# Substitutions in a nanobody against aconitate hydratase 1

The target is aconitate hydratase 1 from Pseudomonadota, possibly a single domain of it.

Target sequence: MLGVRVVIAESYERIHRSNLIGMGVLPLEFPANVNRKTLKLTGDEAIDIAGLQSITPGKMITVTITDKNDQKTTIAMCCRIDTMTEIEYFRHGGILQYVIRQMLK

Starting nanobody, numbered sequentially rather than by an antibody scheme: QVQLVESGGGVVQPGRSLRLSCAASGSISSISSVGWYRQAPGKQRELVASIRVASGSTNYADSVKGRFTISRDNSKNTMYLQMNSLKPEDTAVYYCYASQLIILSPRGLLIDQYWGQGTQVTVSS

The predicted pose of the binder on its target:
């Protein structure tokens, strides 16, 4: 199966961010003054995330949200993966998966 | 956990049609939107068409409007992309996708997205 799991938050506590990455989750950050309430999100929206194939630490990732009335909002969000090593953890689906693959080489 | 399998790709001449299928299985009752991306060699994935599950509303990339039609058959958990008037620029690997948006407690969102292995469409004379 091919997929991605993304968390978008206003901020991250450092250990929680690291745990997400270690579990293969991509942490993104809302820009200032934007959150689920200012976007009036209900959970029925369609989400398009651009640029996942080439993520680097701190890259701005474009997220497009389409509500039930077909109104679109496009937002640039900061990738909160801070190092290339964390990128490798994420790409392998987490730190355990990354370590196992290194040991098998 | 959602599994997606594309089919229906092939080689066709410009101006001809193809119909792609996407069979979905697994935990599909929680999916909020489905659609198709395509990726040509050396390029980023491009959103082609999508459907929001609750409303049935559709969206298309400008490059395919009027030529492509996305549809669903809920009784078979299958989505389709009818591609008419194909052009060489439509040559790509086509992926179906499914996504879910989950609103977490007041500080965040969770988004799960899935896509299949892809089916090749080649339009050449």
């Amino acid at each position: 199966m091919l997929g991605v799991r993304v968390v978008i938050a206003e901020s991250y506590e450092r250990i929680h961010r690291s745990n997400l990455i270690g579990m293969g989750v991509l942490p993104l950050e809302f820009p200032a003054n934007v959150n689920r309430k200012t976007l009036k999100l209900t959970g029925d929206e369609a989400i398009d995330i651009a640029g996942l194939q080439s993520i680097t630490p701190g890259k701005m990732i474009t997220v497009t949200i389409t509500d039930k009335n077909d109104q679109k909002t496009t937002i640039a969000m900061c990738c909160r993966i801070d190092t290339m090593t964390e990128i490798e953890y994420f790409r392998h689906g987490g730190i355990l998966q990354y370590v196992i693959r290194q040991m098998l080489k | 956990q959602v599994q997606l399998v594309e089919s229906g790709g092939g080689v066709v001449q410009p101006g001809r049609s193809l119909r792609l299928s996407c069979a979905a299985s697994g935990s599909i009752s929680s999916i909020s939107s489905v659609g198709w991306y395509r990726q040509a060699p050396g390029k980023q994935r491009e959103l082609v068409a999508s459907i929001r599950v609750a409303s049935g509303s559709t969206n298309y990339a400008d490059s395919v409007k009027g030529r492509f039609t996305i549809s669903r058959d809920n009784s078979k958990n299958t989505m389709y992309l009818q591609m008419n008037s194909l052009k060489p620029e439509d040559t790509a690997v086509y992926y179906c996708y499914a996504s879910q948006l989950i609103i977490l407690s007041p500080r965040g969102l969770l988004i799960d997205q899935y896509w299949g292995q892809g089916t090749q469409v080649t339009v050449s004379s």

Every structure and binding verdict here comes from computation, not experiment.

## CDR3 and the neighbouring loops

The first mutant is S55Y/L110Q. Binder S55, in CDR2, grazes target K68, and L110, in CDR3, rests against target R5. The pair is predicted to be neutral, so the starting design remains the incumbent, the best so far. Y55 hydrogen-bonds to target D44 and Q110 reaches target V7, but binder I111 loses target I8, which may offset these gains.

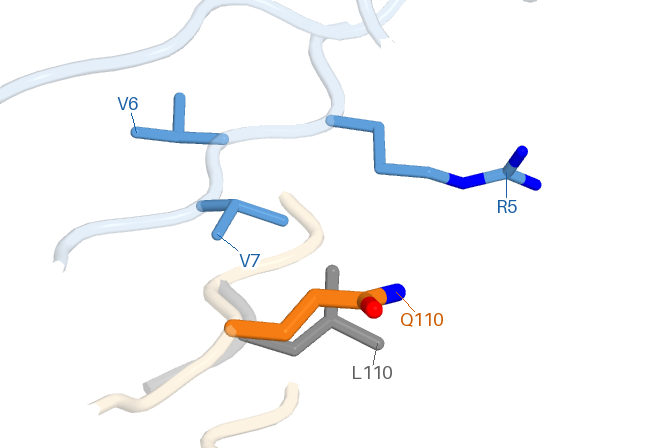
L110Q beside target R5, V6 and V7, with the old side chain gray, the new one orange and target residues blue. Here and below, any dashes link polar atoms that lie close in one sampled model; some don't hold up in repeat predictions, and the text doesn't count them.

Y114F removes the hydroxyl from a CDR3 tyrosine lying against target M1. Computed binding is essentially unchanged. Phenylalanine keeps that contact, suggesting that the hydroxyl contributes little.

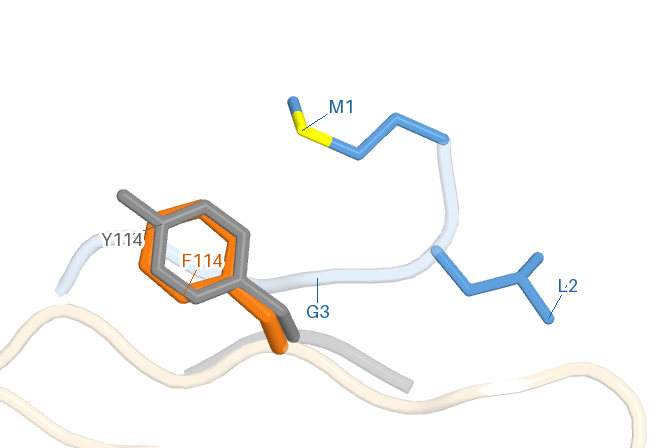
Y114F with target M1, L2 and G3.

In S33K/S55V, the CDR1 serine being replaced touches target A46, while S55 skims target K68. This mutant is predicted to bind worse. K33 forms a salt bridge with target D48 and V55 meets K68, but binder W115 loses its packing against target L2 and G3, and L110 leaves R5. The new charge pair may not repay that disturbance.

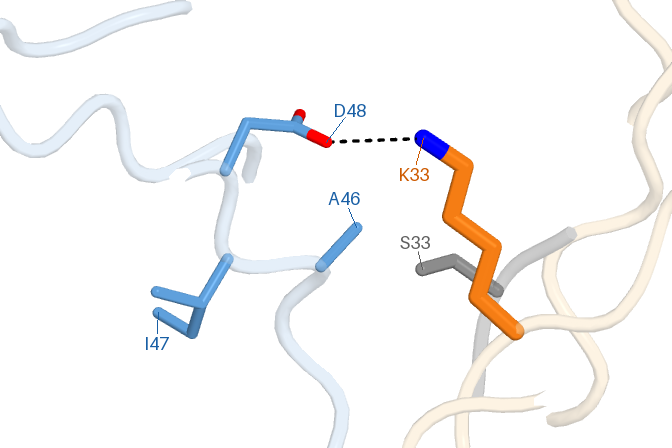
S33K with target A46, I47 and D48.

N59Y/G108Y/Y114N replaces a CDR2 asparagine hydrogen-bonded to target D70 and K72, a CDR3 glycine barely reaching target I8 and A9, and the tyrosine on target M1. The predicted effect is neutral. Y108 spreads over target V7, A9, Y12 and H16, hydrogen-bonding to the histidine. However, Y59 gives up both hydrogen bonds and N114 leaves M1, so gains and losses plausibly cancel.

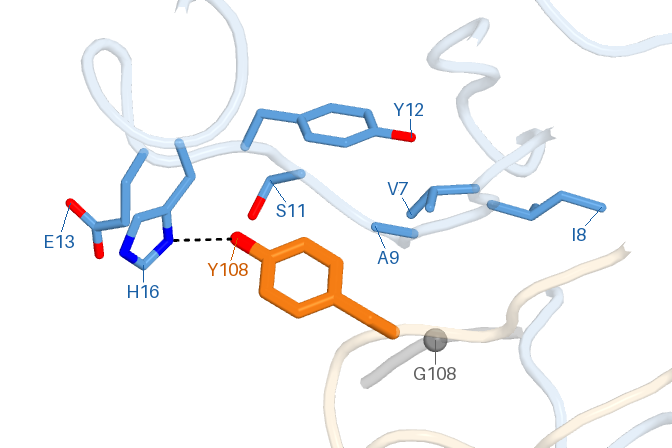
G108Y with target V7, A9, Y12 and H16.

I111W/Y114R alters two CDR3 positions. Binder I111 pairs its backbone with target V6 and touches I8, I47 and I49, while Y114 lies on target M1. The modelled interface improves, and this mutant becomes the incumbent. W111 keeps the backbone bond and covers target V4, V6, I47 and I49. R114 sits near the like charge of target R5, whose salt bridge with binder D112 disappears. Broader hydrophobic packing by the indole is the likelier benefit, although neither substitution is tested alone.

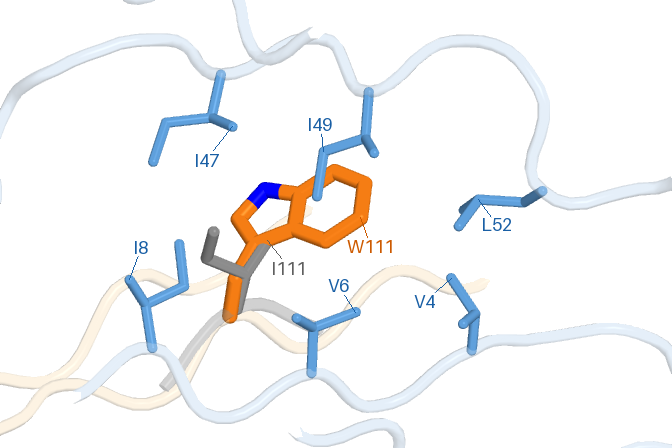
I111W with target V4, V6, I8, I47 and I49.

## CDR2, CDR1 and their CDR3 partners

R52I replaces a CDR2 arginine that, in the incumbent, contacts target A46, D67 and K68, hydrogen-bonds to the D67 backbone and forms a salt bridge with D70. Computed binding goes up, and I52 is carried forward. It packs against target A46, T66 and D67, while binder S55 settles onto K68. A compact hydrophobic side chain apparently suits this surface better than a long charged one, even at the cost of polar bonds.

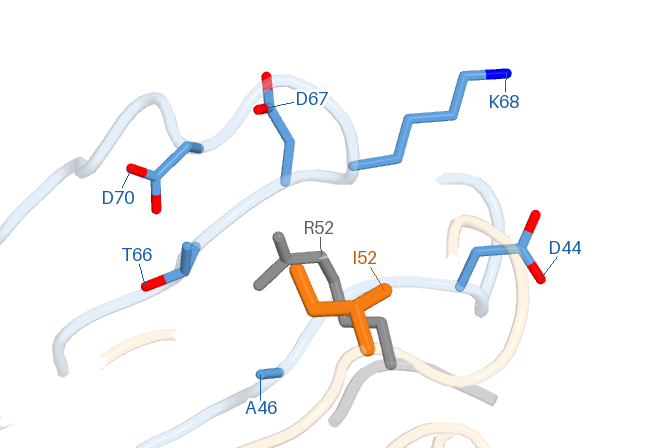
R52I with target A46, T66, D67, K68 and D70.

S32Y/N59Y/P106Q touches all three loops. Binder S32 lies against target D44 and hydrogen-bonds to the E45 backbone, N59 bonds to target K72, and P106 brushes target R36. The mutant is predicted to be strongly deleterious. Y32 shifts toward target A46 and I47, binder S33 loses A46, and Y59 finds no stable partner, while Q106 stays peripheral. Since N59Y was tolerated in an earlier combination, bulk at position 32 is a plausible culprit.

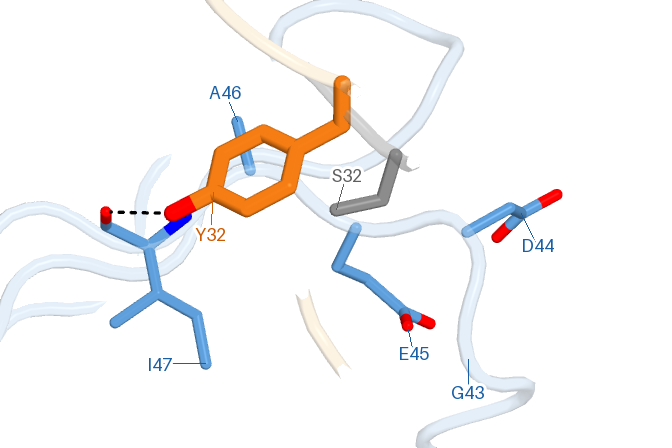
S32Y with target D44, E45, A46 and I47.

S32F/W111L replaces the same serine, on target D44 and E45, and the tryptophan spanning target V4, V6, I47 and I49. Computed binding drops sharply. F32 cannot make the serine's hydrogen bond, L111 no longer packs on V4 or V6, and binder I52 loses target A46 and T66. Either substitution could be responsible.

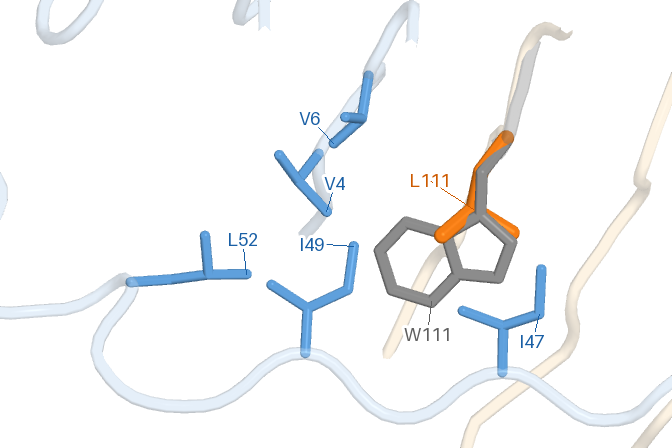
W111L with target V4, V6, I47 and I49.

In S55Y/L110W/R114H, binder S55 starts against target K68, L110 only grazes target R5, V6 and V7, and R114 is near R5. Predicted binding holds steady. Y55 adds target D44, W110 covers R5, V7 and V25, and H114 ends the close approach of like charges. The contacts do not explain the absence of a gain.

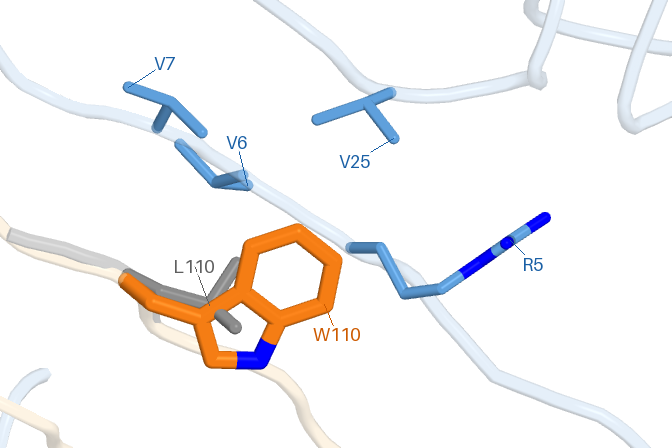
L110W with target R5, V6, V7 and V25.

## Along the CDR3 loop

S30G/R107K/G108T changes a CDR1 serine with no stable target contact, an arginine salt-bridged to target E10, and the glycine skirting target I8 and A9. The combination is predicted to be beneficial and becomes the incumbent. G30 remains unengaged, K107 touches E10 without the salt bridge, and T108 packs on A9. Binder L109 gains target F30 and R36, and framework R45 makes a backbone hydrogen bond to target Q53. Threonine may steady the loop, but its share cannot be separated from the others.

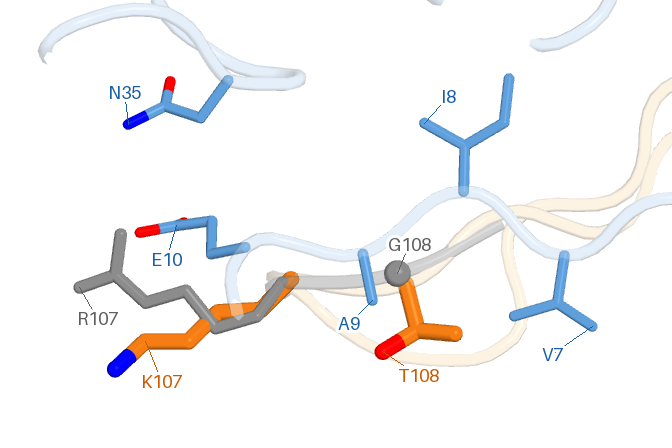
R107K and G108T with target I8, A9 and E10.

L101R/W111G removes two hydrophobic CDR3 side chains, the leucine on target G43 and I47 and the tryptophan on target V4, V6, I47 and I49. The modelled interface deteriorates severely. R101 pairs with target D44, but G111 retains only its backbone bond, and binder S32 and S33 lose their contacts. One salt bridge seemingly cannot replace so much nonpolar packing.

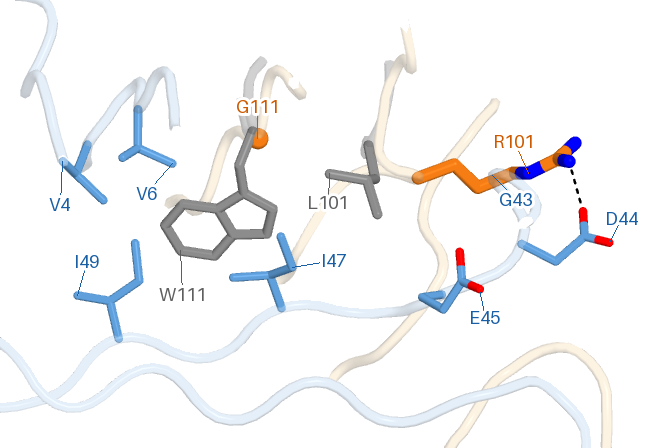
W111G and L101R with target V4, V6, D44, I47 and I49.

A54T/T108V/R114I replaces binder residues resting on target D44, A9 and M1, respectively. Computed binding goes down. T54 hydrogen-bonds to D44, yet V108 and I114 make only glancing contact, and framework Q39 and R45 both lose their bonds to target Q53. These scattered losses probably outweigh the new bonds.

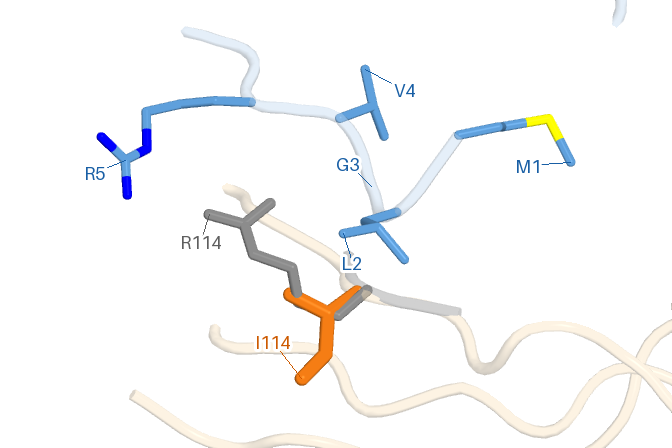
R114I with target M1, L2, G3 and R5.

L109Y alters a binder residue that pairs with the backbone of target I8 and touches F30 and R36. The substitution is predicted to be neutral. Y109 keeps the backbone bond and F30 while trading R36 for L41, so this site appears to accept either an aliphatic or an aromatic side chain.

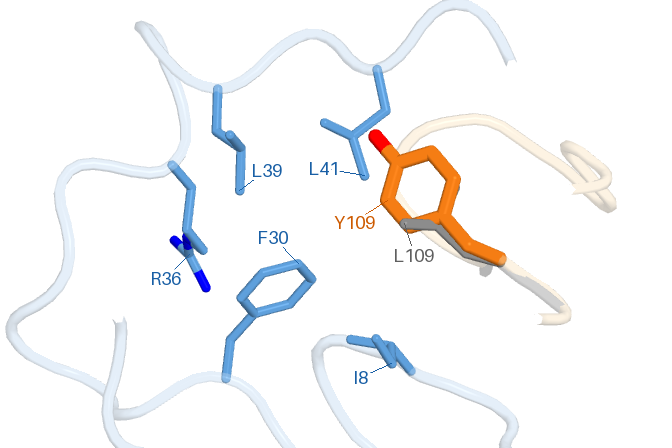
L109Y with target I8, F30, R36 and L41.

## The CDR2 face and the CDR3 strand

I52S/W111V shrinks the isoleucine on target A46, T66 and K68 together with the tryptophan on target V4, V6, I47 and I49. The mutant is predicted to bind much worse. S52 barely reaches target D44, and V111 keeps its backbone bond but packs only on I47 and I49. Both sites are probably underfilled.

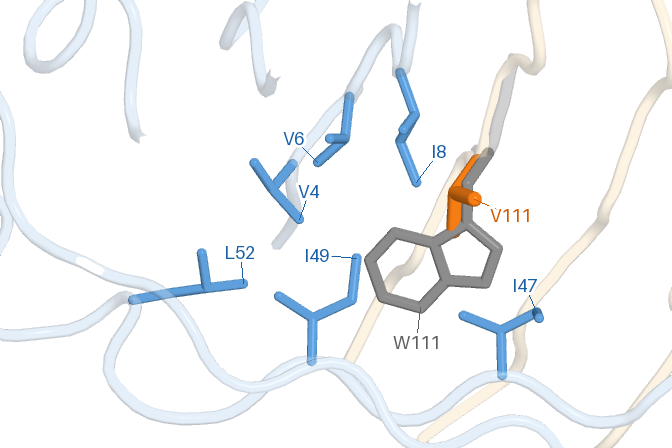
W111V with target V4, V6, I47 and I49.

I52Y/A54D/R114W again replaces the isoleucine on target A46, T66 and K68, along with the alanine on target D44 and the arginine on target M1. The predicted effect is deleterious. Y52 hydrogen-bonds to the backbones of target T66 and D67, and W114 keeps M1, but D54 places a negative charge beside D44. Repulsion is a reasonable explanation, as is the loss of binder N59's bond to target K72, so tyrosine itself need not be at fault.

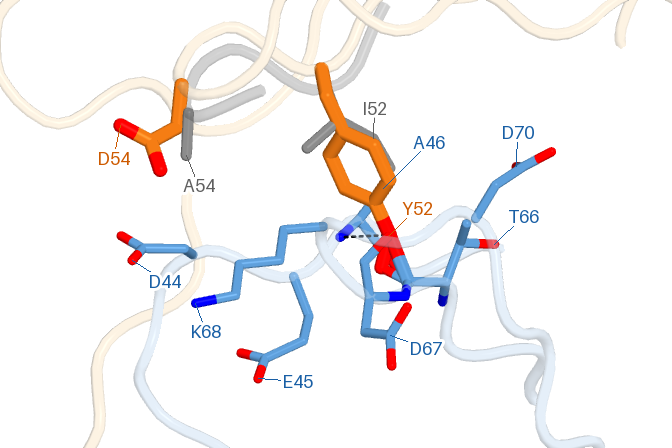
I52Y and A54D with target D44, A46, T66 and D67.

W111L/D112P changes the tryptophan over target V4, V6, I47 and I49 and the adjacent aspartate on target R5. Computed binding falls steeply. Leucine again gives up packing on V4 and V6, P112 hardly touches R5, and binder S32 loses target D44 and E45. Proline may also strain the paired backbone.

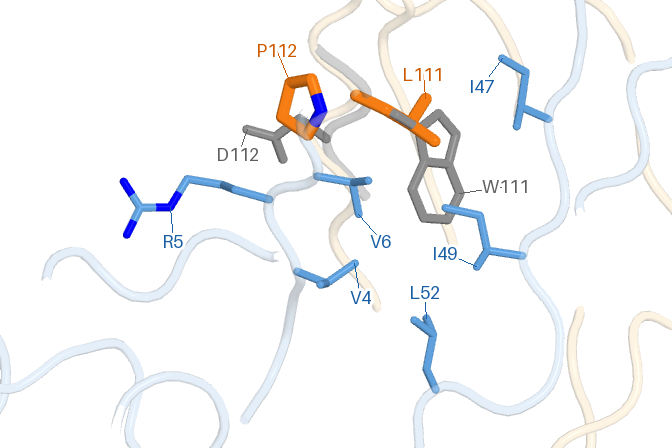
W111L and D112P with target V4, R5, V6, I47 and I49.

D112Q/Q113I/R114V rewrites three consecutive binder residues, which contact target R5, the V4 backbone and M1, respectively. The modelled interface deteriorates greatly. Q112 touches target L2 and R5, I113 adds a backbone bond to target G3, and V114 barely engages. Binder S32, S33 and Q39 lose contacts farther away, suggesting that the local change shifts the whole nanobody.

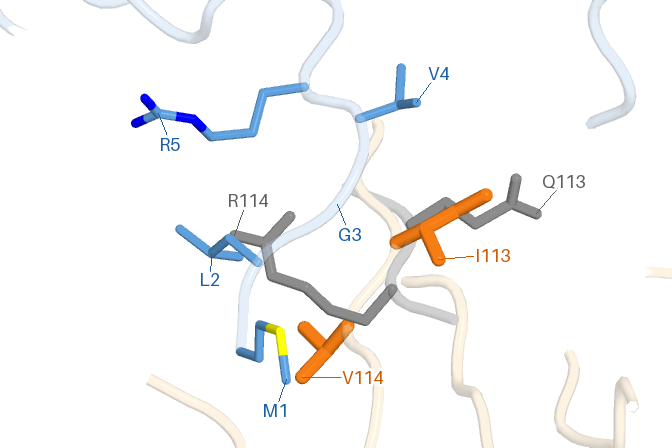
Q113I and R114V with target M1, G3, V4 and R5.

S57L replaces a CDR2 serine hydrogen-bonded to target D70. Predicted binding stays about the same, and the incumbent stands. Leucine packs on D70 instead, so the hydrogen bond seems dispensable.

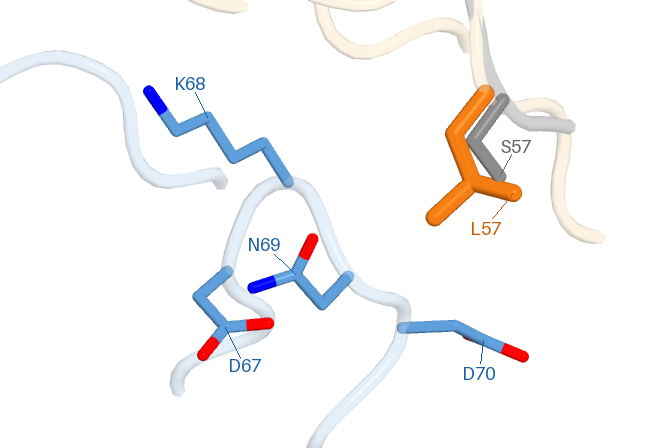
S57L with target D67, K68, N69 and D70.

## What the target wants

The best design carries S30G/R52I/R107K/G108T/I111W/Y114R. It is predicted to bind far better than the starting nanobody, with a confidently modelled interface.

Final sequence: QVQLVESGGGVVQPGRSLRLSCAASGSISGISSVGWYRQAPGKQRELVASIIVASGSTNYADSVKGRFTISRDNSKNTMYLQMNSLKPEDTAVYYCYASQLIILSPKTLLWDQRWGQGTQVTVSS

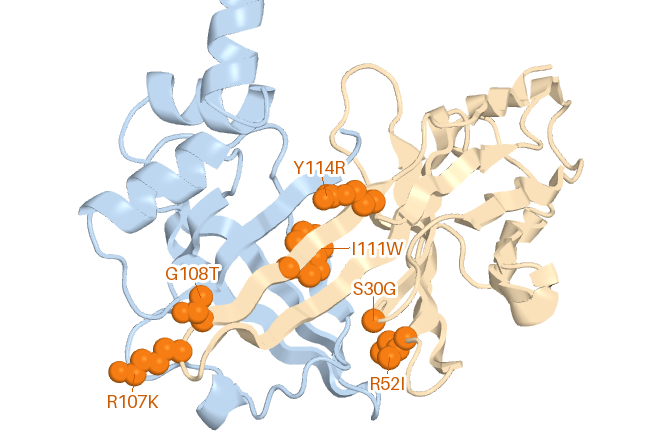
The final complex, with the target pale blue, the binder pale orange and side chains that differ from the start as orange spheres.

The predictions favor an extended binder strand in which residues 109, 111, 113 and 115 pair their backbones with target I8, V6, V4 and L2. Position 111 appears to need a large hydrophobic side chain, with tryptophan covering target V4, V6, I47 and I49. Every mutant that shrinks this tryptophan is predicted to be far worse, though each carries another substitution. Binder W115 and L101 supply further nonpolar packing, and position 109 accepts leucine or tyrosine against target F30.

In CDR2, isoleucine at 52 is the one substitution with an isolated predicted benefit. Near target D44, the predictions favor keeping the small binder residues S32 and A54, and near target A9 and E10 they favor T108 and K107, adopted together with G30. Binder positions 55, 57 and 110 look permissive.

With the caution that these substitutions came in combinations, the predictions argue against aromatic bulk at binder position 32, a negative charge at 54, serine at 52, and proline at 112 or wholesale replacement of 112 to 114. They also discourage giving up hydrophobic packing for a new salt bridge.